# Redesigning a nanobody against a DUF7343 domain-containing protein

Our target is a DUF7343 domain-containing protein: MKTYYAPGNGNGRENTAVVLKTLKPEERSIVNVLDAHGGTYLQKYITREAGLSRLKTHRMVAALSERGIVQVEKYGNTNQVKLAKWFHDGMHQP

Our starting nanobody, numbered sequentially rather than by an antibody scheme: QVQLVESGGGLVQAGGSLRLSCAASGITSKIFMMAWYRQDPGKQRALVARIYGGTFINYDDSVKGRFTISRDNAKNTVHLQMNSLKPEDTAVYYCNAELNFDDRDYWGQGTQVTVSS

Backbone model:
Amino acid sequence: MKTYYAPGNGNGRENTAVVLKTLKPEERSIVNVLDAHGGTYLQKYITREAGLSRLKTHRMVAALSERGIVQVEKYGNTNQVKLAKWFHDGMHQP
Amino acid sequence: QVQLVESGGGLVQAGGSLRLSCAASGITSKIFMMAWYRQDPGKQRALVARIYGGTFINYDDSVKGRFTISRDNAKNTVHLQMNSLKPEDTAVYYCNAELNFDDRDYWGQGTQVTVSS
Repeated sequence: MKTYYAPGNGNGRENTAVVLKTLKPEERSIVNVLDAHGGTYLQKYITREAGLSRLKTHRMVAALSERGIVQVEKYGNTNQVKLAKWFHDGMHQP
Repeated sequence: QVQLVESGGGLVQAGGSLRLSCAASGITSKIFMMAWYRQDPGKQRALVARIYGGTFINYDDSVKGRFTISRDNAKNTVHLQMNSLKPEDTAVYYCNAELNFDDRDYWGQGTQVTVSS
């Protein structure tokens, strides 16, 4: 297993501004849809509103989850997706 | 009830190694993040290392290259491999966890690490 260092400040806090710059356009679209819905939304509706395919949404949500940007939990026949608190707070703070 | 139990602390000579482990029990949802903090006497807890899924990791600069955090999601366990230990690494080490869709922090009771010169 390979260890990757995440961007962050010197006191161990994650740095949202740096992480935002690393997002692919499709990942940014998903984050924007989540933010527009208070930070939590169903993946099936994210797919519709972001204008992505179901497969691409699934892949991008999985990538965001692996990086600790979103939390994902099974919800019926779809997933509930939530912006991680550190990331969502950082989007709305200096 | 969610409980975090640390193990693996102790006394070691400088240059030596220790492996800390933390097991989570009473888990009712997926663990989002696990971390190790340290506390020196009279000071606030400070982040040592944090791991989210399996490969997204934050390290304090003072431990990069010497410490490795890893996580076994199937066992709800986090480890801290501590190599090339220095007397400055002496502290109480605490396990910390955050569960999915739960904004509460969970903490262990701590394990002492003492590095003698």

Every structure and binding outcome here is a computer prediction, and none is a laboratory measurement.

## Round 1

We begin by changing the nanobody's I to L at position 57, N to Q at 58 and N to S at 100. Only N100, in CDR3, has a steady contact, a hydrogen bond to the backbone of target V72.

Predicted affinity is lower, so the starting design remains our template, the best design so far. The variant cannot be placed reliably, which leaves the cause open.

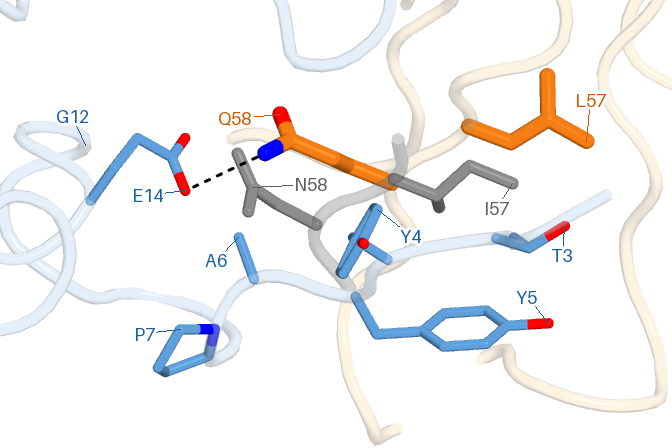
N to Q at 58 and I to L at 57 near target Y5 and E14, with old side chains gray, new ones orange and target residues blue. The close-ups each come from a single predicted structure, whose polar contacts are dashed; only those that persist from model to model count as bonds in the text.

## Round 2

Next come G to N at position 53, T to N at 55 and N to L at 100. The first two sit in CDR2, grazing target E66; N100 bonds to target V72.

This variant underperforms in silico and has no dependable pose. Leucine cannot form a side-chain hydrogen bond, but crowding in CDR2 could also be responsible.

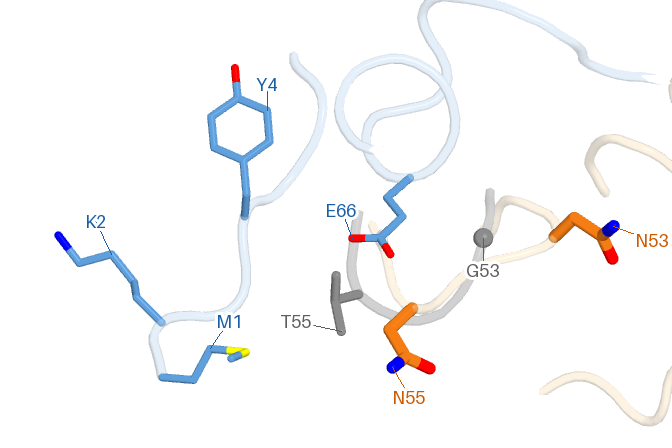
T to N at 55 and G to N at 53, with target Y4 and E66.

## Round 3

Now take Y to D at position 59, E to F at 98 and F to L at 101. The first two brush target Y5 and Q71 respectively, while F101 lies against target Q71, V72, E73, Q80 and K82.

Predicted binding is much weaker, and the geometry is uncertain. Perhaps leucine covers those target strands less well than a broad ring.

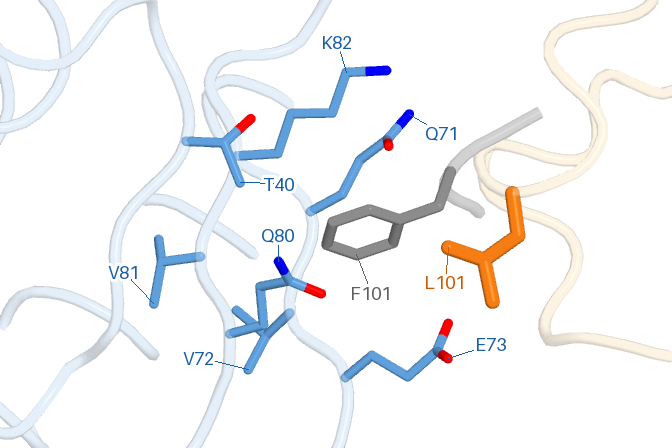
F to L at 101, overlaid on the earlier pose beside target Q71 and K82.

## Round 4

We try F to Y at position 32, R to K at 50, G to A at 54 and N to S at 100. In CDR1, F32 rests on target G68, Q71 and A84. R50 has no steady partner, G54 skims target E66, and N100 bonds to target V72.

The set is predicted to destabilize the complex. Without a trustworthy pose, we cannot say why.

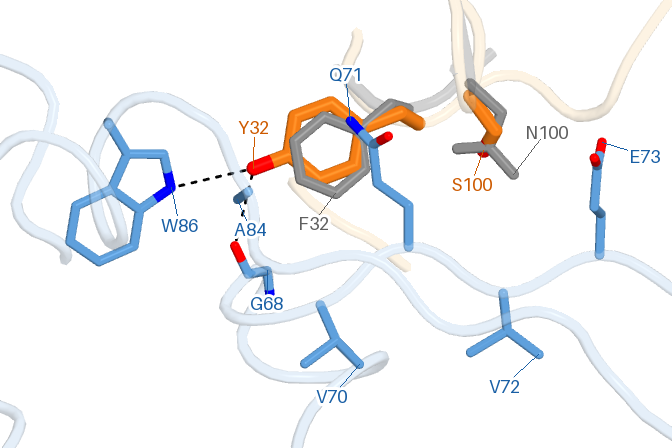
F to Y at 32 and N to S at 100, with target Q71, V72 and A84.

## Round 5

Consider S to Y at position 29, T to F at 55, I to L at 57 and N to S at 100. S29 and I57 lack lasting contacts, T55 grazes target E66, and N100 bonds to target V72.

Predicted affinity is far lower. No clear pose emerges, so trouble from the added aromatic bulk is only a guess.

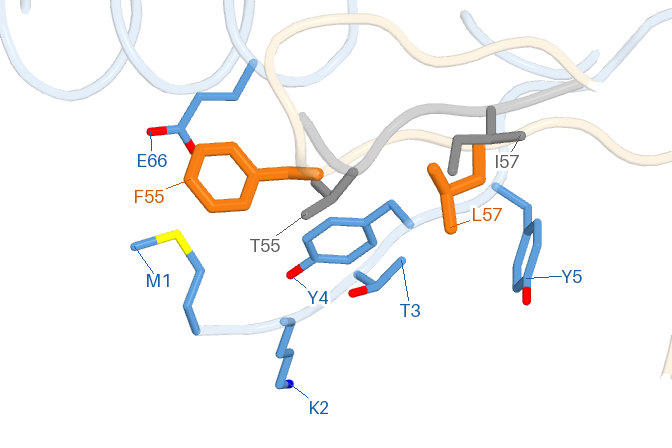
T to F at 55 and I to L at 57, with target Y4, Y5 and E66.

## Round 6

Here we have G to R at position 54, F to L at 56, I to L at 57 and E to N at 98. F56 leans on target R67, G54 and E98 brush target E66 and Q71 respectively, and I57 has no steady partner.

The variant is predicted to bind much more tightly and becomes the template.

The nanobody shifts. Its R54 makes a salt bridge and a backbone hydrogen bond with target E66, and its L56 nestles among target Y4, A6, R67 and W86. The backbone of L57 pairs with target Y4 and A6, and that of T55 with target Y4. N98 has no steady contact.

The likely gain is that CDR2 now lies along the target's N-terminal strand, as neighbors do in a beta sheet. No single mutation earns the credit; leucine 57 also appears in rounds 1 and 5.

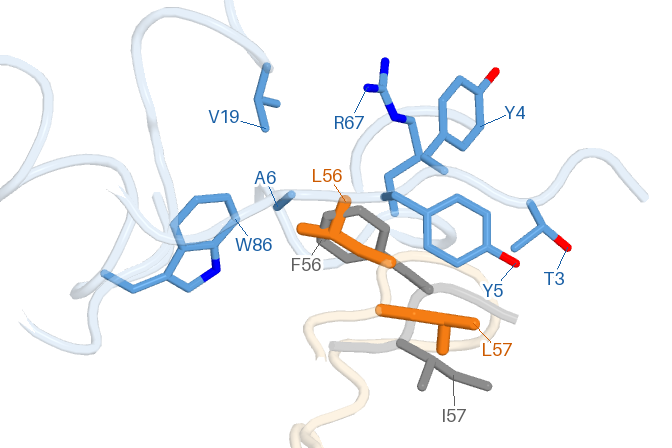
F to L at 56 and I to L at 57, with target Y4, A6 and W86.

## Round 7

On this template we make F to Y at position 32, T to F at 55 and N to Y at 100. F32 touches target G68, Q71, A84 and W86. T55 hydrogen-bonds to target Y4 and E66, and N100 to target V72.

The result strongly underperforms in silico, with no reliable placement. Larger side chains may not fit these sites.

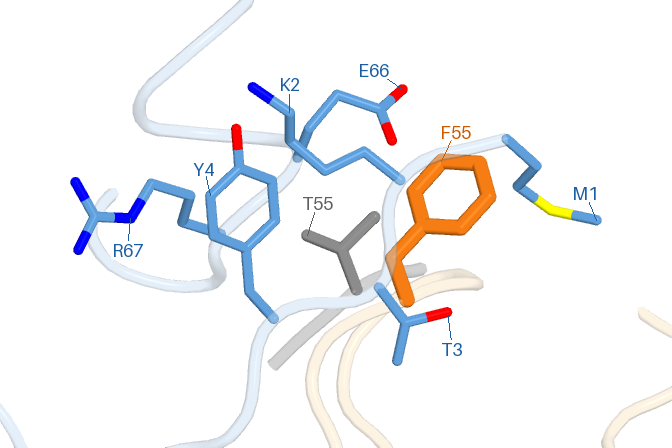
T to F at 55, with target Y4 and E66.

## Round 8

The mutations are F to L at position 32, T to S at 55, L to V at 56 and L to I at 57. F32 touches the patch around target Q71, while the others line the target's N-terminal strand.

Conservative as they look, predicted affinity is much lower. The pose shifts, keeping the strand pairing, but I57 no longer packs against target Y5, nor V56 against target Y4 and R67. Backbone pairing probably needs well-fitted side chains too.

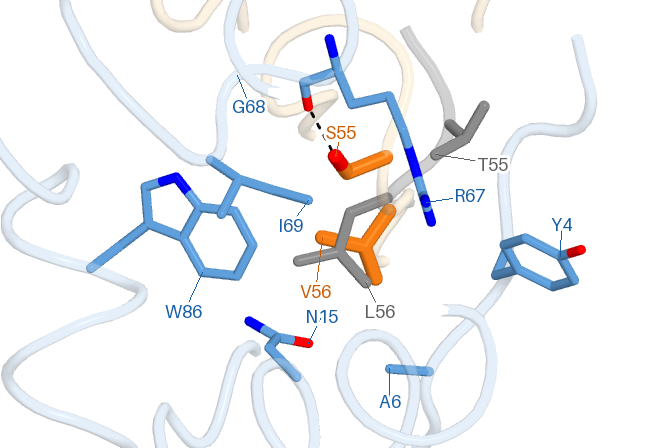
T to S at 55 and L to V at 56 near target A6 and W86, with the old binder overlaid on the new pose.

## Round 9

What about F to I at position 32, G to L at 53 and T to V at 55? F32 meets the target's Q71 patch, G53 skims target S65, E66 and G68, and T55 bonds to target Y4 and E66.

The complex is predicted to be greatly destabilized, and its arrangement is unclear. Valine lacks the hydroxyl that threonine offers the backbone of target E66, which may contribute.

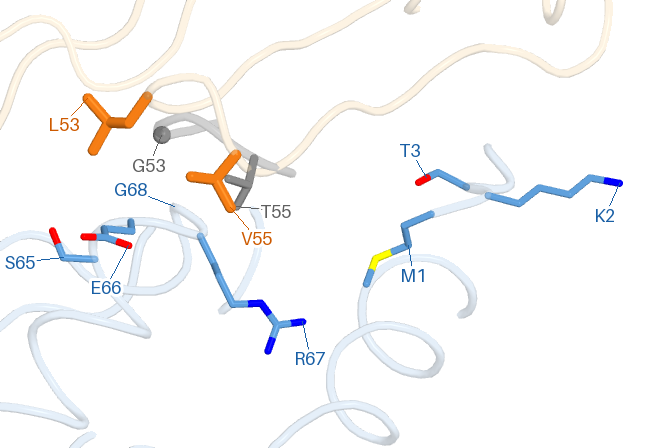
T to V at 55 and G to L at 53, with target S65 and E66.

## Round 10

We combine G to N at position 53, T to V at 55 and F to N at 101. The first two adjoin target E66, and F101 covers the strands carrying target Q71 and K82.

Modelled binding is far weaker, with no settled pose. A small polar amide is plausibly a poor substitute for that ring.

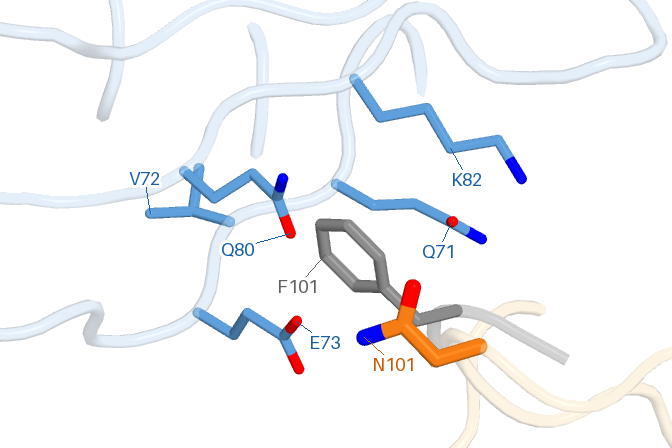
F to N at 101, overlaid on the earlier pose beside target Q71 and K82.

## Round 11

This round brings F to Y at position 32, R to E at 50, Y to R at 52 and G to E at 53. F32 and Y52 touch target W86, R50 and Y52 engage target E14, and G53 grazes target E66.

Predicted affinity falls sharply. The new glutamates might repel target E14 and E66, though we have no credible structure to check.

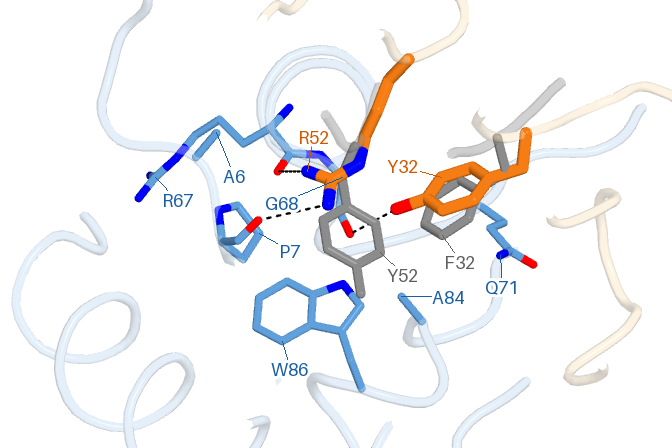
F to Y at 32 and Y to R at 52, with target Q71 and W86.

## Round 12

Next are Y to D at position 52, N to T at 100 and F to L at 101. Y52 contacts target E14 and W86, while N100 and F101 hold the strand around target V72.

In silico, this underperforms by a wide margin and cannot be positioned with confidence. Lost aromatic packing is one possible cause.

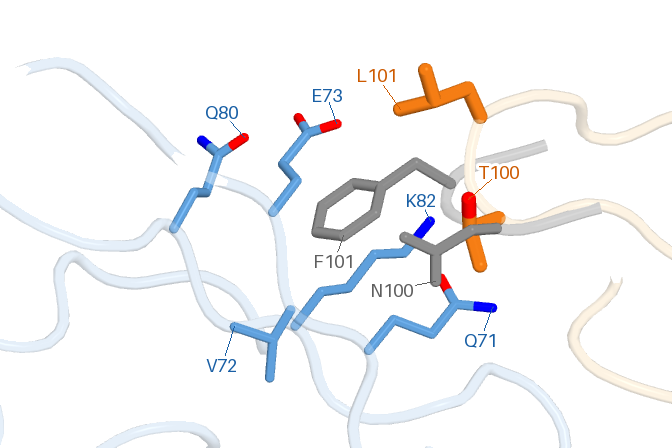
F to L at 101 and N to T at 100, overlaid on the earlier pose beside target V72 and K82.

## Round 13

We turn to F to N at position 32, Y to R at 52 and N to Q at 58. F32 touches target G68, Q71, A84 and W86; the other two hydrogen-bond to target E14.

Predicted affinity is higher, and all three mutations enter the template.

N32 keeps contact with target Q71, and R52 with target W86. Q58 rests against target A6 and bonds to the backbone of target P7, while nanobody R50 loses its salt bridge to target E14. Glutamine's extra reach may extend the grip along the N-terminal strand, though its effect is not isolated.

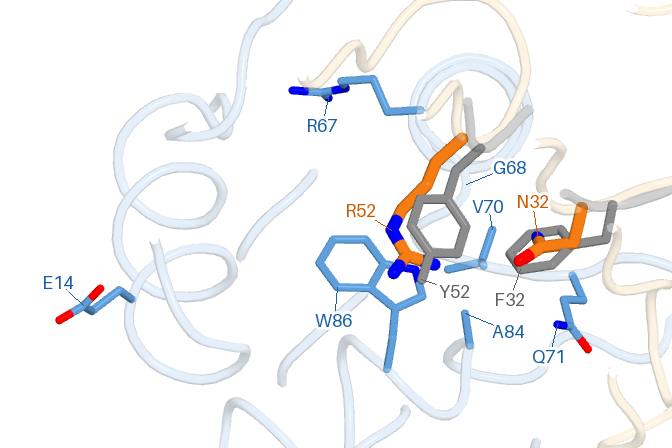
F to N at 32 and Y to R at 52, with target E14, Q71 and W86.

## Round 14

Now we make R to Y at position 54, L to E at 56 and L to Y at 57. R54 forms a salt bridge with target E66, L56 sits among target Y4, Y5, V19, R67 and W86, and L57 pairs with the target's N-terminal strand.

The variant is predicted to bind more weakly. In a shifted pose, E56 gains a salt bridge to target R67, but Y54 cannot keep the one to target E66, and Y57 leaves the strand. The new charge pair apparently cannot repay these losses.

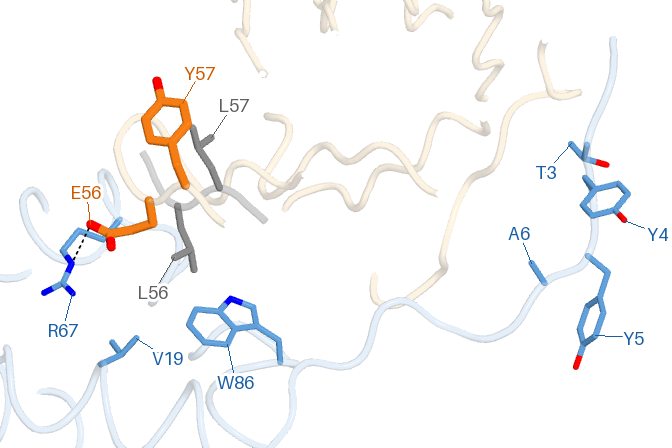
L to E at 56 and L to Y at 57, with target Y5, V19 and R67.

## Round 15

Take R to Q at position 54, T to A at 55, N to L at 98 and F to Y at 101. The first two engage target E66; N98 brushes target Q71, which F101 covers.

Computed affinity is much lower. Q54 and A55 keep their backbone bonds but lose their side-chain bonds to target E66, and L98 finds no partner. Y101 loses target V72, and nanobody D103 its salt bridge to target K82. These losses probably add up.

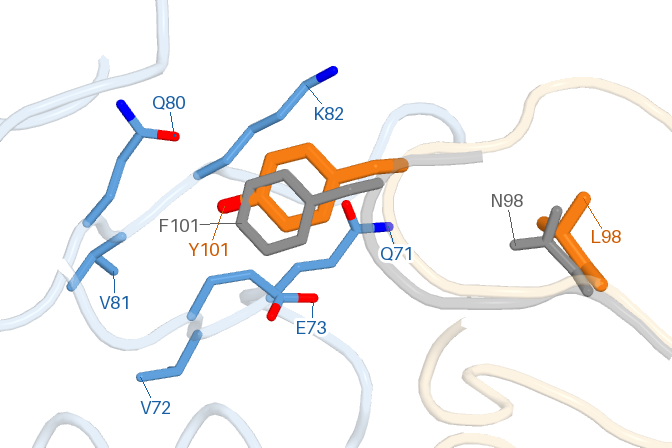
F to Y at 101 and N to L at 98, with target Q71, V72 and K82.

## Round 16

We try M to A at position 34, R to Y at 52 and N to S at 100. M34 has no steady target contact, R52 touches target W86, and N100 now rests on target Q71.

This combination is predicted to stabilize the complex and becomes the template.

The restored Y52 keeps target W86 and hydrogen-bonds to target N15, while nanobody Q58 adds bonds to target G10 and N15. That polar network may explain the gain, since contacts at 34 and 100 are unchanged.

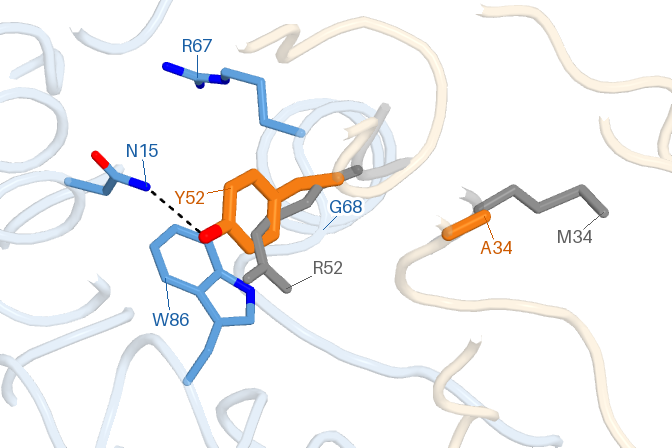
R to Y at 52 and M to A at 34, with target N15 and W86.

## Round 17

Here come Y to F at position 52, L to K at 57, Q to H at 58 and D to E at 103. Y52 and Q58 bond to target N15, L57 lies against target T3 and Y5, and D103 pairs with target K82.

Much weaker binding is predicted, with no convincing pose. Removing the tyrosine hydroxyl and glutamine amide could undo the polar network.

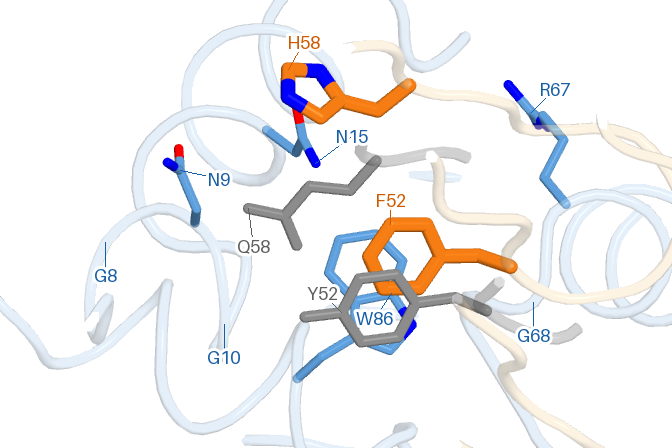
Q to H at 58 and Y to F at 52, with target G10 and N15.

## Round 18

Consider R to V at position 54, Y to P at 59 and F to A at 101. The old residues contact target E66, Y5 and the strands around Q71, respectively.

The design heavily underperforms in silico, and its placement is unresolved. Plausibly, losing a salt bridge and aromatic surface is costly, and proline may distort the backbone.

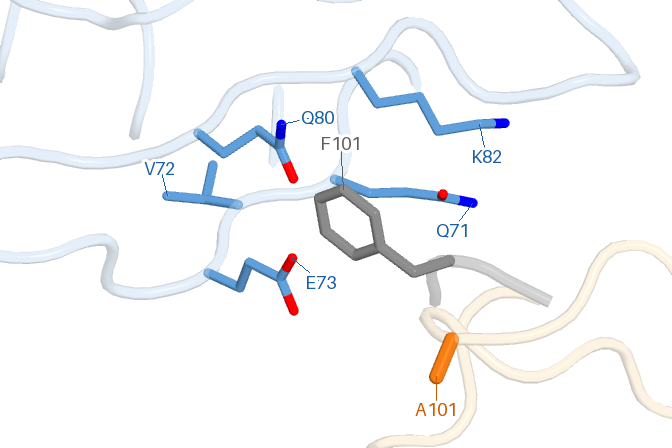
F to A at 101, overlaid on the earlier pose beside target Q71 and K82.

## Round 19

We change L to T at position 57, Q to N at 58 and S to L at 100. L57 pairs with target Y4 and A6, Q58 bonds to target P7, G10 and N15, and S100 touches target Q71.

Predicted affinity is far lower. L100 still touches target Q71, but T57 leaves the strand and the shorter N58 retains only target N15. The damage therefore seems to lie in CDR2.

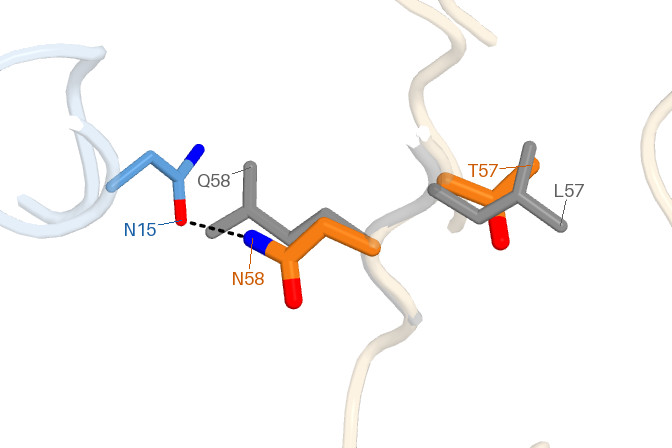
Q to N at 58 and L to T at 57 near target N15, with the old binder overlaid on the new pose.

## What this target wants

The best design comes from round 16 and is predicted to bind far more tightly than the start: QVQLVESGGGLVQAGGSLRLSCAASGITSKINMAAWYRQDPGKQRALVARIYGRTLLQYDDSVKGRFTISRDNAKNTVHLQMNSLKPEDTAVYYCNANLSFDDRDYWGQGTQVTVSS

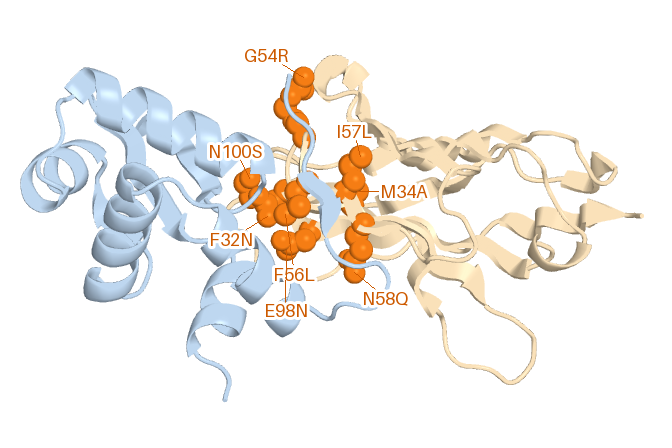
The final complex, with the target pale blue, the binder pale orange and side chains that differ from the start as orange spheres.

Its new residues are N32, A34, R54, L56, L57, Q58, N98 and S100. Because mutations always come in groups, the preferences at individual positions are inferences.

The predictions favor a CDR2 whose backbone pairs with target Y4 and A6. Leucines suit binder positions 56 and 57, the first reaching target V19 and W86, the second target T3 and Y5. Beside them, a positive arginine at 54 and a threonine hydroxyl at 55 hold target E66. Tyrosine at 52 and a long amide at 58 supply hydrogen bonds around target N15.

In CDR3, the predictions favor phenylalanine at 101, spread over the target strands carrying Q71 and K82, and aspartate at 103 for the salt bridge to target K82.

They argue against enlarging the binder's G53, replacing its T55 or F101, or putting charged or beta-branched residues at 56 and 57. Even a new salt bridge appears to be a poor trade if CDR2 comes away from the target's strand.